# Side-chain chemistry at an antibody interface with a bacterial DUF892 protein

A helical surface that mixes charged and nonpolar side chains poses a problem of desolvation. Burying its leucine, valine and aromatic rings is generally favorable, but its glutamates must be compensated for any water they lose. The target here, a bacterial DUF892 family protein or possibly one domain of it, presents such a surface to an antibody Fv.

Target sequence: MNDTRSQLNSLLAYWLEHNVEHGAEFREWADKIAVEHADIAEQLRKAADKMAEADGHLNRAQQLLK

Starting design: VH: EVKLLESGGGLVKPGGSLKLSCTASGITYTNLGTSWVRQIPEKRLEWVASILTNGALYYPDSVAGRFTISRDNVRNILYLQMSSLRSEDTALYYCARLYALKYWGQGTLVTVSS VL: DIVMTQAAFSNPVTLGTSASISCRSTKSVVFPFGIIELYWYLQKPGQSPQLLIYQLSNRASGVPNRFSSSGSGTDFTLRISRVEAEDVGVYYCAQNLNFRRTFGGGTKLEIK

Modelled complex:
């Protein structure tokens, strides 16, 4: 429709796709480092959890934009 | 450690249908974005379908309405349903995963010929 | 859709020297916040494509730093310093603006 709505819709799709991949990467590295540094692994898993929460809001924003 | 394996290719007549499968192992999250890309040997790669993490579907005009990508997140299987096949659909079909297509399978050959 | 164009062959190179592979797009592949949706893949003989570079200049995991990529707008270059025998294959550029991915025709790297 207008440029602002169209541009934001594209950005939301891009952000959502990349955020889910980043969260998966944080969990993968948490698994890799868990034996050597359980404290680092815990922080990476918490970061992935917070990313998933942020993605919930981005999904809602995209639905409201429709 | 990530391994993708395509299957379901074969010989089919024009107008026919075929369903390709892609199994994945070593991937922690099964609902990550995934795509099908095809290649005629020693020729251009052509993207033909994507399903995003949120379930959104994308196709080029060359296959829109004839191909359907889907997935089974429980079994970690990606599908490509192809219908109304044409000779120009003859290609090696790869499944590839992640936004940047970081992981690729070995391909399954589809031949559309009379 | 955005057409990506490459020459079919590079100039043959001597092992240990540098090679450059060019790619052009018919439209800008720039996305907001300076994101450039340009990708490079290598297909070695008999193998599936493998990701080398994503979003213009980022090397994929495990890709040596002798591979680099630069460009702007619609003109892009993959540079390979100190070419090794394992670098033989076909190099594809690609773009993914708005999730509508297109590939170049591929450039074959040849060793003298």
């Amino acid at each position: 429709m207008n440029d602002t709505r169209s541009q934001l819709n594209s950005l939301l799709a891009y952000w959502l796709e990349h955020n889910v991949e980043h969260g998966a990467e944080f969990r993968e590295w948490a698994d890799k480092i868990a034996v050597e540094h359980a404290d680092i692994a815990e922080q990476l898993r918490k970061a992935a959890d917070k990313m998933a929460e942020a993605d919930g809001h981005l999904n809602r924003a995209q639905q409201l934009l429709k | 450690e990530v391994k993708l394996l395509e299957s379901g290719g074969g010989l089919v007549k024009p107008g026919g249908s075929l369903k390709l499968s892609c199994t994945a192992s070593g991937i922690t999250y099964t609902n990550l974005g995934t795509s099908w890309v095809r290649q005629i040997p020693e020729k251009r790669l052509e993207w033909v379908a994507s399903i995003l993490t949120n379930g959104a579907l994308y196709y080029p005009d060359s296959v829109a309405g004839r191909f359907t990508i889907s997935r089974d997140n429980v079994r970690n299987i990606l599908y490509l349903q192809m219908s109304s096949l044409r000779s120009e659909d003859t290609a090696l079909y790869y499944c590839a995963r992640l936004y940047a297509l970081k992981y690729w399978g070995q391909g399954t050959l589809v031949t559309v010929s009379s | 859709d955005i057409v990506m164009t490459q020459a079919a062959f590079s100039n043959p190179v001597t092992l240990g020297t540098s090679a450059s592979i060019s790619c052009r797009s018919t439209k800008s592949v720039v996305f907001p916040f300076g994101i450039i949706e340009l990708y490079w893949y290598l297909q070695k003989p008999g193998q599936s494509p493998q990701l080398l570079i994503y979003q213009l200049s980022n090397r994929a995991s495990g890709v040596p730093n002798r591979f680099s990529s630069s460009g702007s707008g619609t003109d892009f270059t993959l540079r390979i310093s100190r070419v090794e025998a394992e670098d033989v294959g076909v190099y594809y550029c690609a773009q993914n603006l708005n999730f509508r991915r297109t590939f170049g025709g591929g450039t074959k790297l040849e060793i003298k």

Residues are numbered sequentially along each chain, without an antibody numbering scheme. Binder residues are labelled heavy or light. All structures are modelled, and every outcome reflects a prediction about the interface rather than a measured affinity.

Initially, the light chain lies over target Ser10 to Trp15, and the heavy chain extends from Tyr14 to Arg27. Each step is compared with the parent, the best design up to that point.

## Heavy Tyr29Gly

When heavy Tyr29Gly is applied, predicted binding stays about the same. This CDR-H1 tyrosine rests against target Ala24 and Arg27 and hydrogen-bonds to the arginine, whereas glycine keeps no stable contact. These peripheral interactions apparently contribute little. The parent is retained.

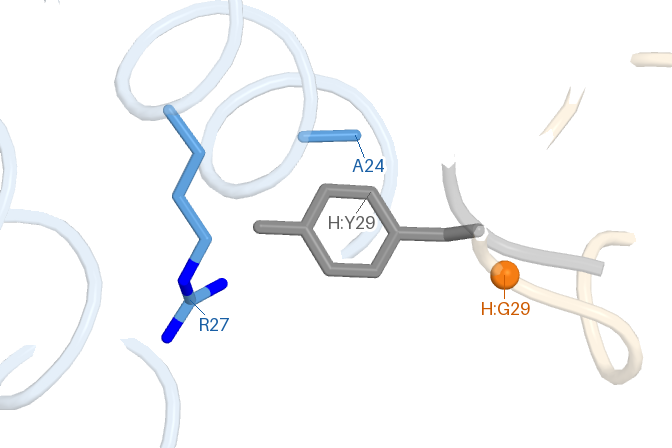
Heavy Tyr29Gly beside target Ala24 and Arg27, with the old side chain gray, the new one orange and target residues blue, as in all close-ups. In every panel, a dashed line is a polar contact in that particular model; the text follows the consensus of the predictions, so the two can differ.

## Light Phe31Asp

The computed outcome of light Phe31Asp is a less stable complex. In CDR-L1, the phenylalanine covers target Ser10, Leu11 and Tyr14, and aspartate engages none of them consistently. A short carboxylate, costly to desolvate, is probably a poor substitute for a ring on this largely nonpolar patch. Phenylalanine stays.

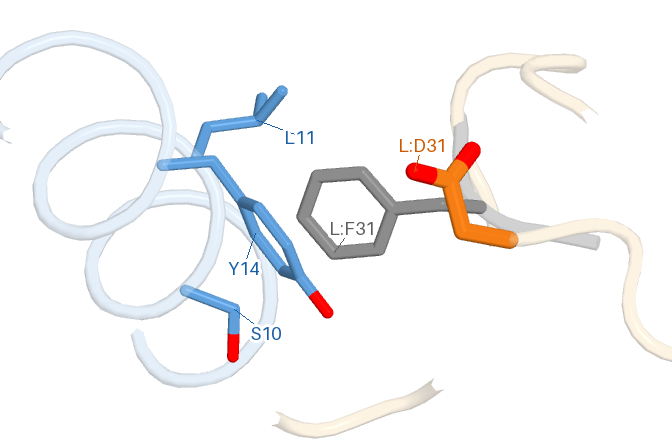
Light Phe31Asp with target Ser10, Leu11 and Tyr14.

## Heavy Leu98Tyr and Tyr99Ile, light Glu37Met and Gln55Tyr

Together, these changes weaken predicted affinity. In CDR-H3, heavy Tyr98 extends from target Glu21 to Glu25, while heavy Ile99 gives up target Tyr14 but preserves the backbone hydrogen bond to Glu21. Light Met37 now lies against target Tyr14, and light Tyr55 trades a hydrogen bond to Tyr14 for one to His18, packing against both. Heavy Lys102 also forms a salt bridge with target Glu25. Added contacts evidently do not guarantee a better interface, and the set is discarded.

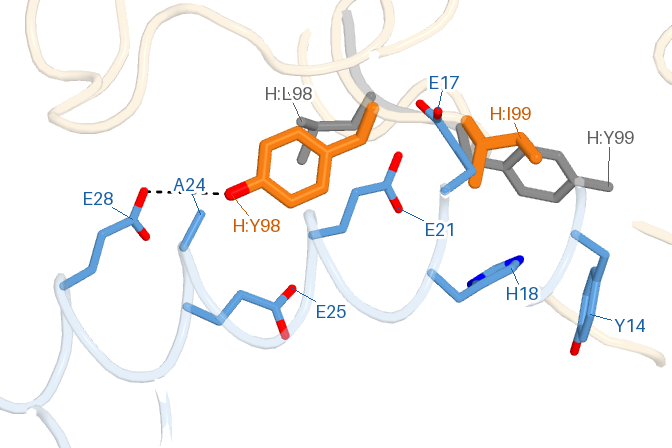
Heavy Tyr99Ile and Leu98Tyr with target Tyr14, Glu17, His18, Glu21 and Glu25.

## Heavy Gly33Tyr and Thr53Pro, light Phe33Trp

According to the structural model, this combination greatly decreases binding. The variant cannot be placed reliably, so any explanation rests on the parent. There, heavy Thr53 in CDR-H2 hydrogen-bonds to target Glu17 through both backbone and side chain, and proline has neither an amide hydrogen nor a hydroxyl. Enlarging heavy Gly33 near Glu17, or light Phe33 against target Leu11 and Trp15, could also cause crowding. None is kept.

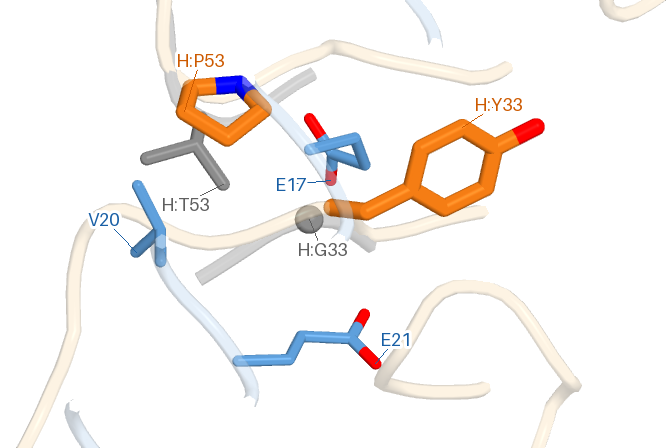
Heavy Thr53Pro and Gly33Tyr, laid onto the parent's pose, with target Glu17, Val20 and Glu21.

## Heavy Leu98Phe, light Phe31Ile, Asn98Ile and Phe99Trp

With these substitutions, predicted affinity goes down. The modelled orientation is too uncertain to assign new contacts. Losing the light Phe31 ring is a plausible cause, but the changes at heavy Leu98 beside target Glu21, and in CDR-L3 beside target Ser10 and Ala13, cannot be excluded. The parent stands.

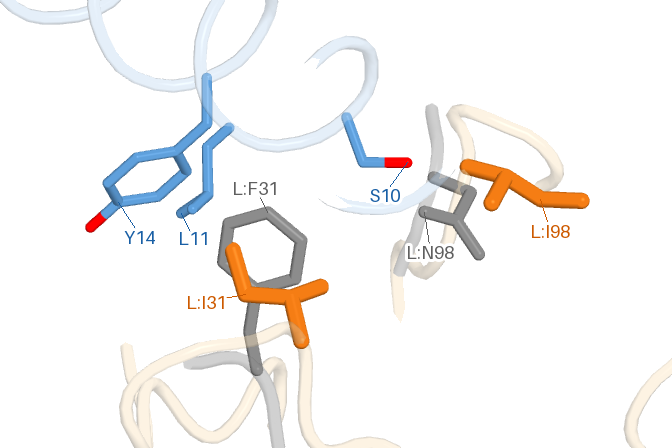
Light Phe31Ile and Asn98Ile with target Ser10, Leu11 and Tyr14.

## Light Asn98Leu

With light Asn98Leu in place, modelled binding should persist essentially unchanged. Both side chains only graze target Ser10, so exchanging an amide for a hydrocarbon probably buries little new surface. Asparagine remains.

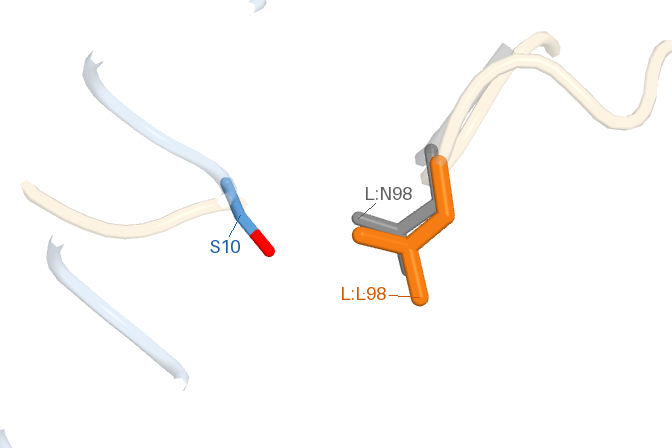
Light Asn98Leu beside target Ser10.

## Light Pro32Phe

The predicted outcome of light Pro32Phe is a more stable complex. Proline at this CDR-L1 position touches only target Leu11, while phenylalanine keeps that contact and reaches Gln7, one helical turn away. The broader ring plausibly buries more of the helix face. This variant becomes the parent.

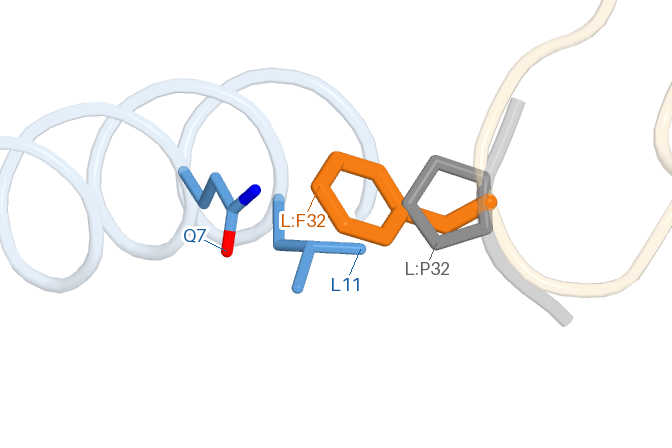
Light Pro32Phe with target Gln7 and Leu11.

## Light Phe32Arg

Light Phe32Arg weakens computed affinity for the target. Arginine still lies against target Leu11 and hydrogen-bonds to Gln7, but neighboring light Phe33 loses target Trp15. A flexible, charged chain and an exposed hydrogen bond seem insufficient to replace the ring's packing. Phenylalanine is retained.

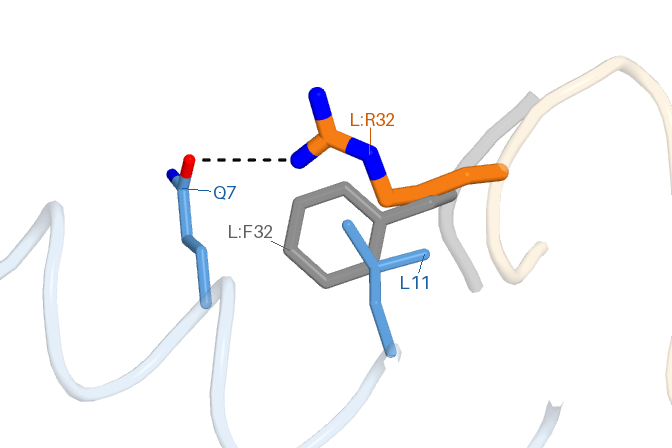
Light Phe32Arg with target Gln7 and Leu11.

## Heavy Leu98Phe and Tyr99Asn, light Gln55Asp and Asn98Arg

In the structural model, this set decreases binding. Heavy Phe98 reaches target Glu25, and heavy Asn99 and light Arg98 form hydrogen bonds to target His18 and Ser10, respectively. However, target Tyr14 loses both the heavy Tyr99 ring and its hydrogen bond from light Gln55 in CDR-L2, and heavy Thr53 no longer packs against target Glu17. Uncovering Tyr14 may outweigh the gains. The parent is unchanged.

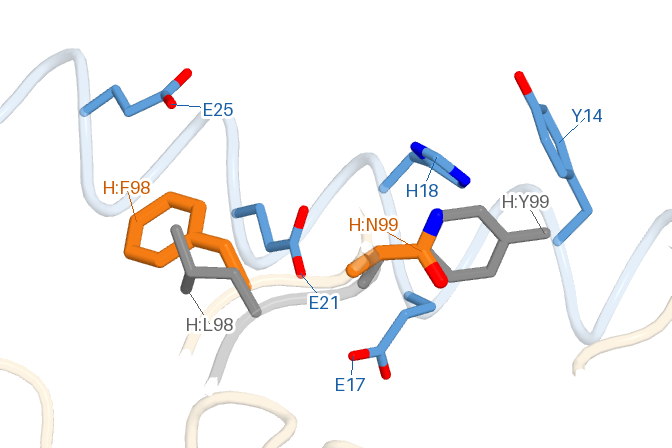
Heavy Tyr99Asn and Leu98Phe with target Tyr14, Glu17, His18, Glu21 and Glu25.

## Heavy Thr53Arg

With heavy Thr53Arg, predicted affinity falls sharply. Arginine gains a salt bridge to target Asp55 and a hydrogen bond to the Leu16 backbone, but only the backbone bond to Glu17 survives. Heavy Leu32 also loses target Glu21, and light Phe99 loses Glu17. The missing hydroxyl and the added bulk probably both disturb the fit around Glu17. Threonine stays.

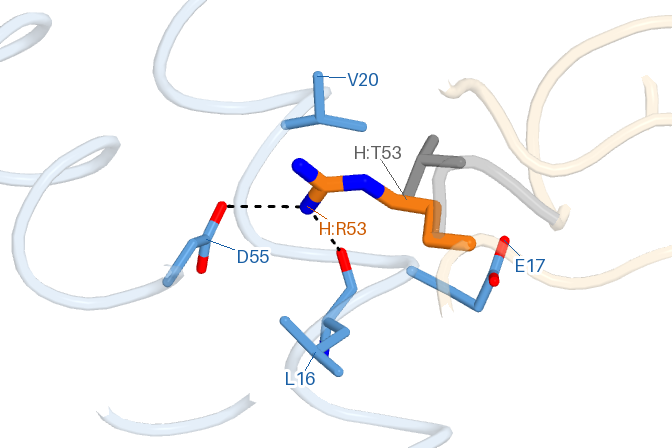
Heavy Thr53Arg with target Leu16, Glu17, Val20 and Asp55.

## Light Phe32Ile

When light Phe32Ile is applied, the interaction is expected to weaken. Isoleucine touches the same target residues, Gln7 and Leu11, although light Phe33 again loses target Trp15. Hydrophobicity alone appears insufficient, and a flat ring may fit better than a branched chain. The change is dropped.

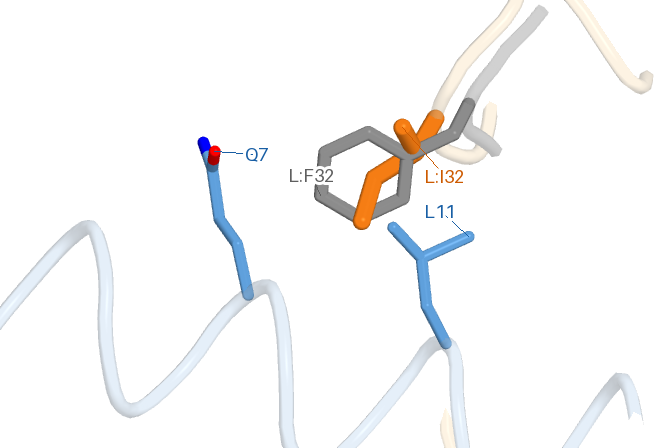
Light Phe32Ile with target Gln7 and Leu11.

## Heavy Leu52Arg and Tyr99Asn, light Phe31Val

The computed outcome of this trio is a strongly destabilized complex. Heavy Arg52 replaces packing against target Glu17 with a salt bridge. Meanwhile, heavy Asn99 leaves target Tyr14 and His18, and light Val31 makes no lasting contact. Light Phe33 and Phe99 also lose target Trp15 and Glu17, respectively. Removing two rings around Tyr14 is a likely cause, though no change is isolated. The parent is kept.

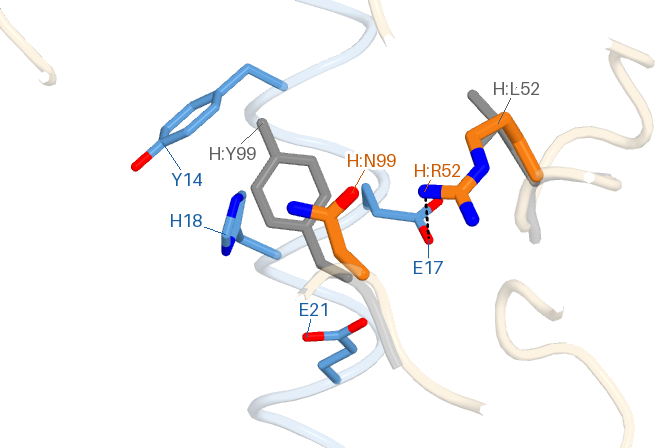
Heavy Tyr99Asn and Leu52Arg with target Tyr14, Glu17, His18 and Glu21.

## Heavy Tyr29Ser, Leu98Gly and Tyr99Phe

These heavy-chain changes weaken predicted affinity. Heavy Ser29 loses target Ala24, Gly98 scarcely reaches target Glu21, and Leu32 loses target Val20. Heavy Phe99 contacts target His18 and Glu21 but no longer Tyr14. Since position 29 tolerates glycine in the first step, suspicion falls on the CDR-H3 pair. None is carried forward.

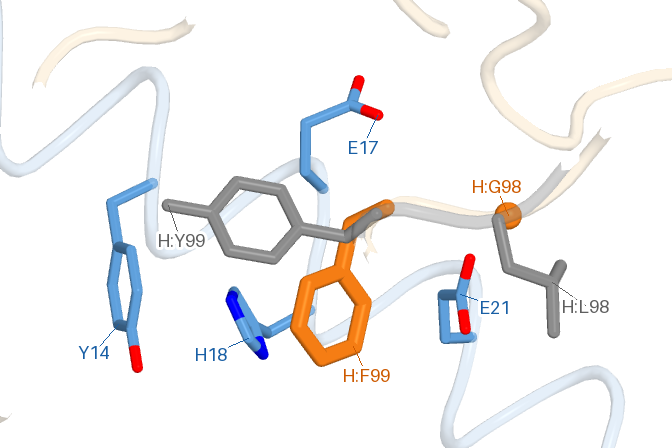
Heavy Tyr99Phe and Leu98Gly with target Tyr14, Glu17, His18 and Glu21.

## Heavy Leu32Phe and Leu98Gly, light Phe33Tyr

According to the structural model, these changes increase binding. Heavy Phe32 in CDR-H1 adds target Ala24 to the leucine's contacts with Val20 and Glu21. Heavy Gly98 retains only a glancing contact with Glu21, and light Tyr33 keeps target Leu11 while losing Trp15. Broader coverage by heavy Phe32 is an attractive explanation, but it is not tested alone. Neither heavy Leu98 nor the Trp15 contact appears indispensable. All three changes enter the parent.

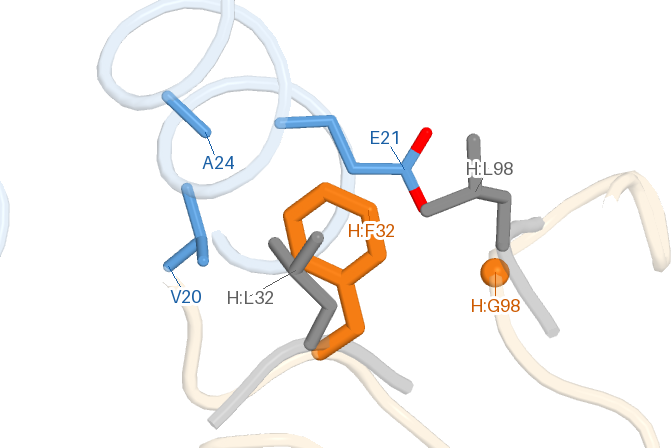
Heavy Leu32Phe and Leu98Gly with target Val20, Glu21 and Ala24.

## Heavy Gly98Ala and Tyr99Met, light Phe31Ser and Ile35Met

With this combination, predicted affinity drops steeply. Heavy Ala98 remains marginal at target Glu21, heavy Met99 loses target Tyr14 and His18, and light Ser31 disengages. Light Met35 preserves packing against Tyr14 and light Tyr33 gains it, while light Phe99 loses target Glu17. The result again suggests a cost for removing the heavy Tyr99 and light Phe31 rings together. The set is discarded.

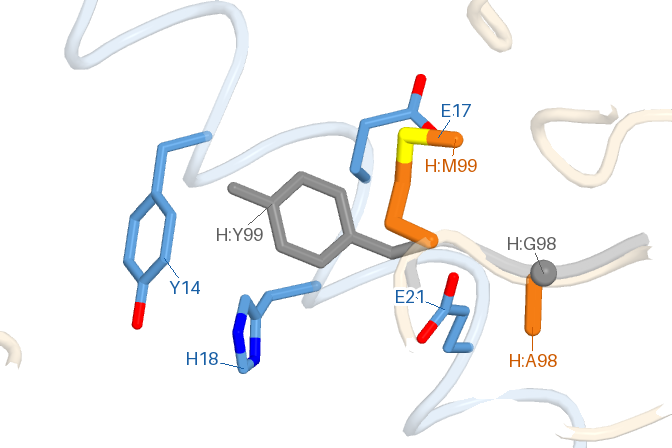
Heavy Tyr99Met and Gly98Ala with target Tyr14, Glu17, His18 and Glu21.

## Heavy Thr53Ser

When heavy Thr53Ser is applied, modelled binding should remain about level. Serine preserves both hydrogen bonds to target Glu17 and the contact with Val20, although neither it nor heavy Tyr99 now packs against Glu17. The hydroxyl therefore seems to matter more than threonine's methyl group. The parent does not change.

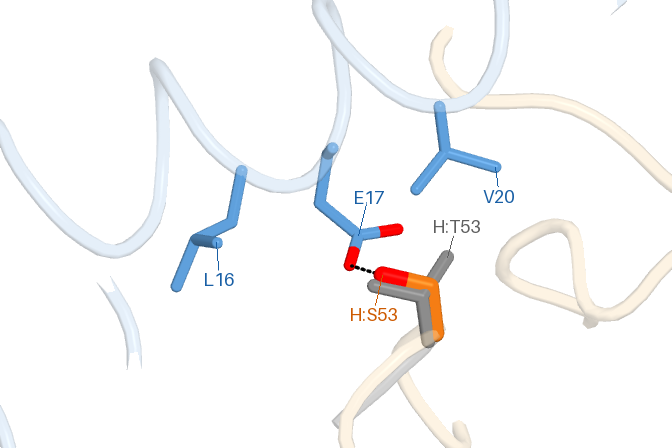
Heavy Thr53Ser with target Leu16, Glu17 and Val20.

## Heavy Asn31Pro, Thr34Met and Thr53Ser, light Asn96Ser

The predicted outcome of these changes is a more stable complex. Heavy Ser53 again holds target Glu17, and heavy Pro31, like asparagine, only brushes target Val20. Heavy Met34 and light Ser96 have no persistent target contacts. Elsewhere, heavy Tyr99 shifts its packing from target Tyr14 and Glu17 to Glu21, while light Phe99 gains Tyr14. Serine alone is neutral and the contacts do not clearly explain the gain, so an indirect effect on loop shape is possible. This variant becomes the parent.

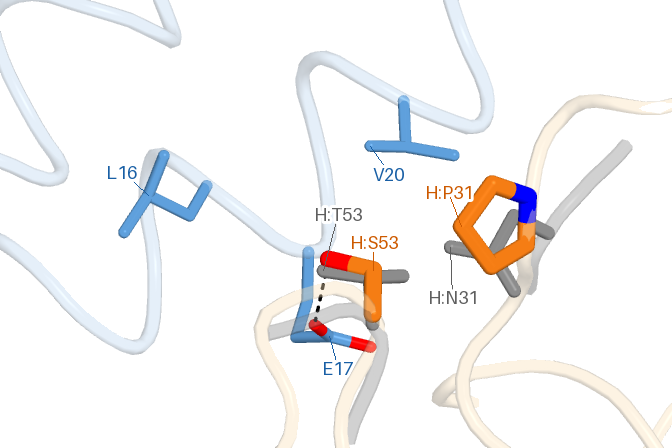
Heavy Thr53Ser and Asn31Pro with target Leu16, Glu17 and Val20.

## Light Phe32Tyr

Light Phe32Tyr leaves predicted affinity roughly as it is. Tyrosine packs against target Gln7 and Leu11 just as phenylalanine does, suggesting that the ring supplies the benefit and the hydroxyl is merely tolerated. Phenylalanine is kept.

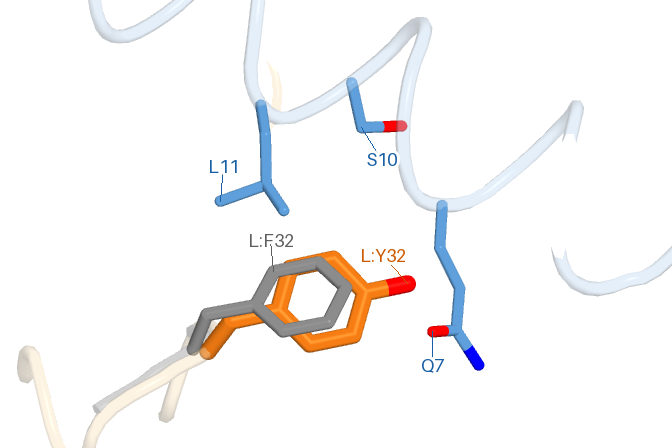
Light Phe32Tyr with target Gln7, Ser10 and Leu11.

## The final design and the requirements of the site

The best design carries heavy Asn31Pro, Leu32Phe, Thr34Met, Thr53Ser and Leu98Gly, with light Pro32Phe, Phe33Tyr and Asn96Ser. It is predicted to bind far better than the starting design. Its interface is modelled with confidence and includes hydrogen bonds from heavy Asn54 to target Asn59 and Gln62, and from light Asn98 to target Ser10.

Final design: VH: EVKLLESGGGLVKPGGSLKLSCTASGITYTPFGMSWVRQIPEKRLEWVASILSNGALYYPDSVAGRFTISRDNVRNILYLQMSSLRSEDTALYYCARGYALKYWGQGTLVTVSS VL: DIVMTQAAFSNPVTLGTSASISCRSTKSVVFFYGIIELYWYLQKPGQSPQLLIYQLSNRASGVPNRFSSSGSGTDFTLRISRVEAEDVGVYYCAQSLNFRRTFGGGTKLEIK

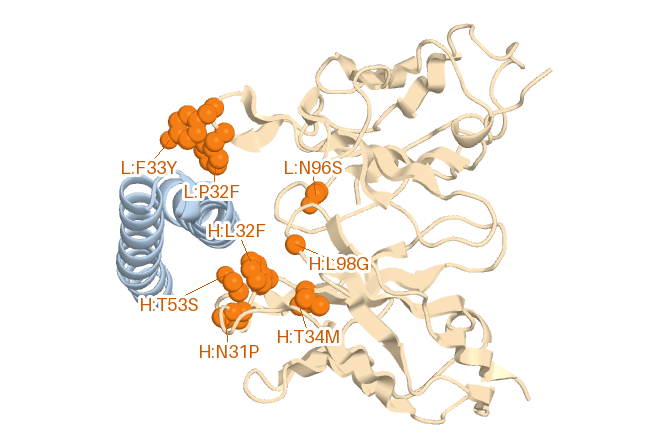
The final complex, with the target pale blue, the binder pale orange and side chains that differ from the start as orange spheres.

The predictions favor aromatic coverage of target Gln7, Ser10, Leu11 and Tyr14, using phenylalanine at light 31 and phenylalanine or tyrosine at light 32. Light Ile35, Gln55 and Phe99 complete the surroundings of Tyr14. At target Glu17, they favor a small hydroxyl residue at heavy 53, with its backbone amide free to donate a hydrogen bond.

Farther along the helix, the preferred designs keep heavy Tyr99 against target His18 and Glu21 and place heavy Phe32 over Val20, Glu21 and Ala24, although the evidence for both comes only from combined changes. Heavy 29 and light 98 each tolerate the one substitution tested there alone.

The predictions disfavor giving up the rings at light 31 and 32, placing arginine at heavy 53, and combinations that replace heavy Tyr99. New salt bridges or hydrogen bonds do not compensate in these models when the aromatic packing or the fit around target Glu17 is lost.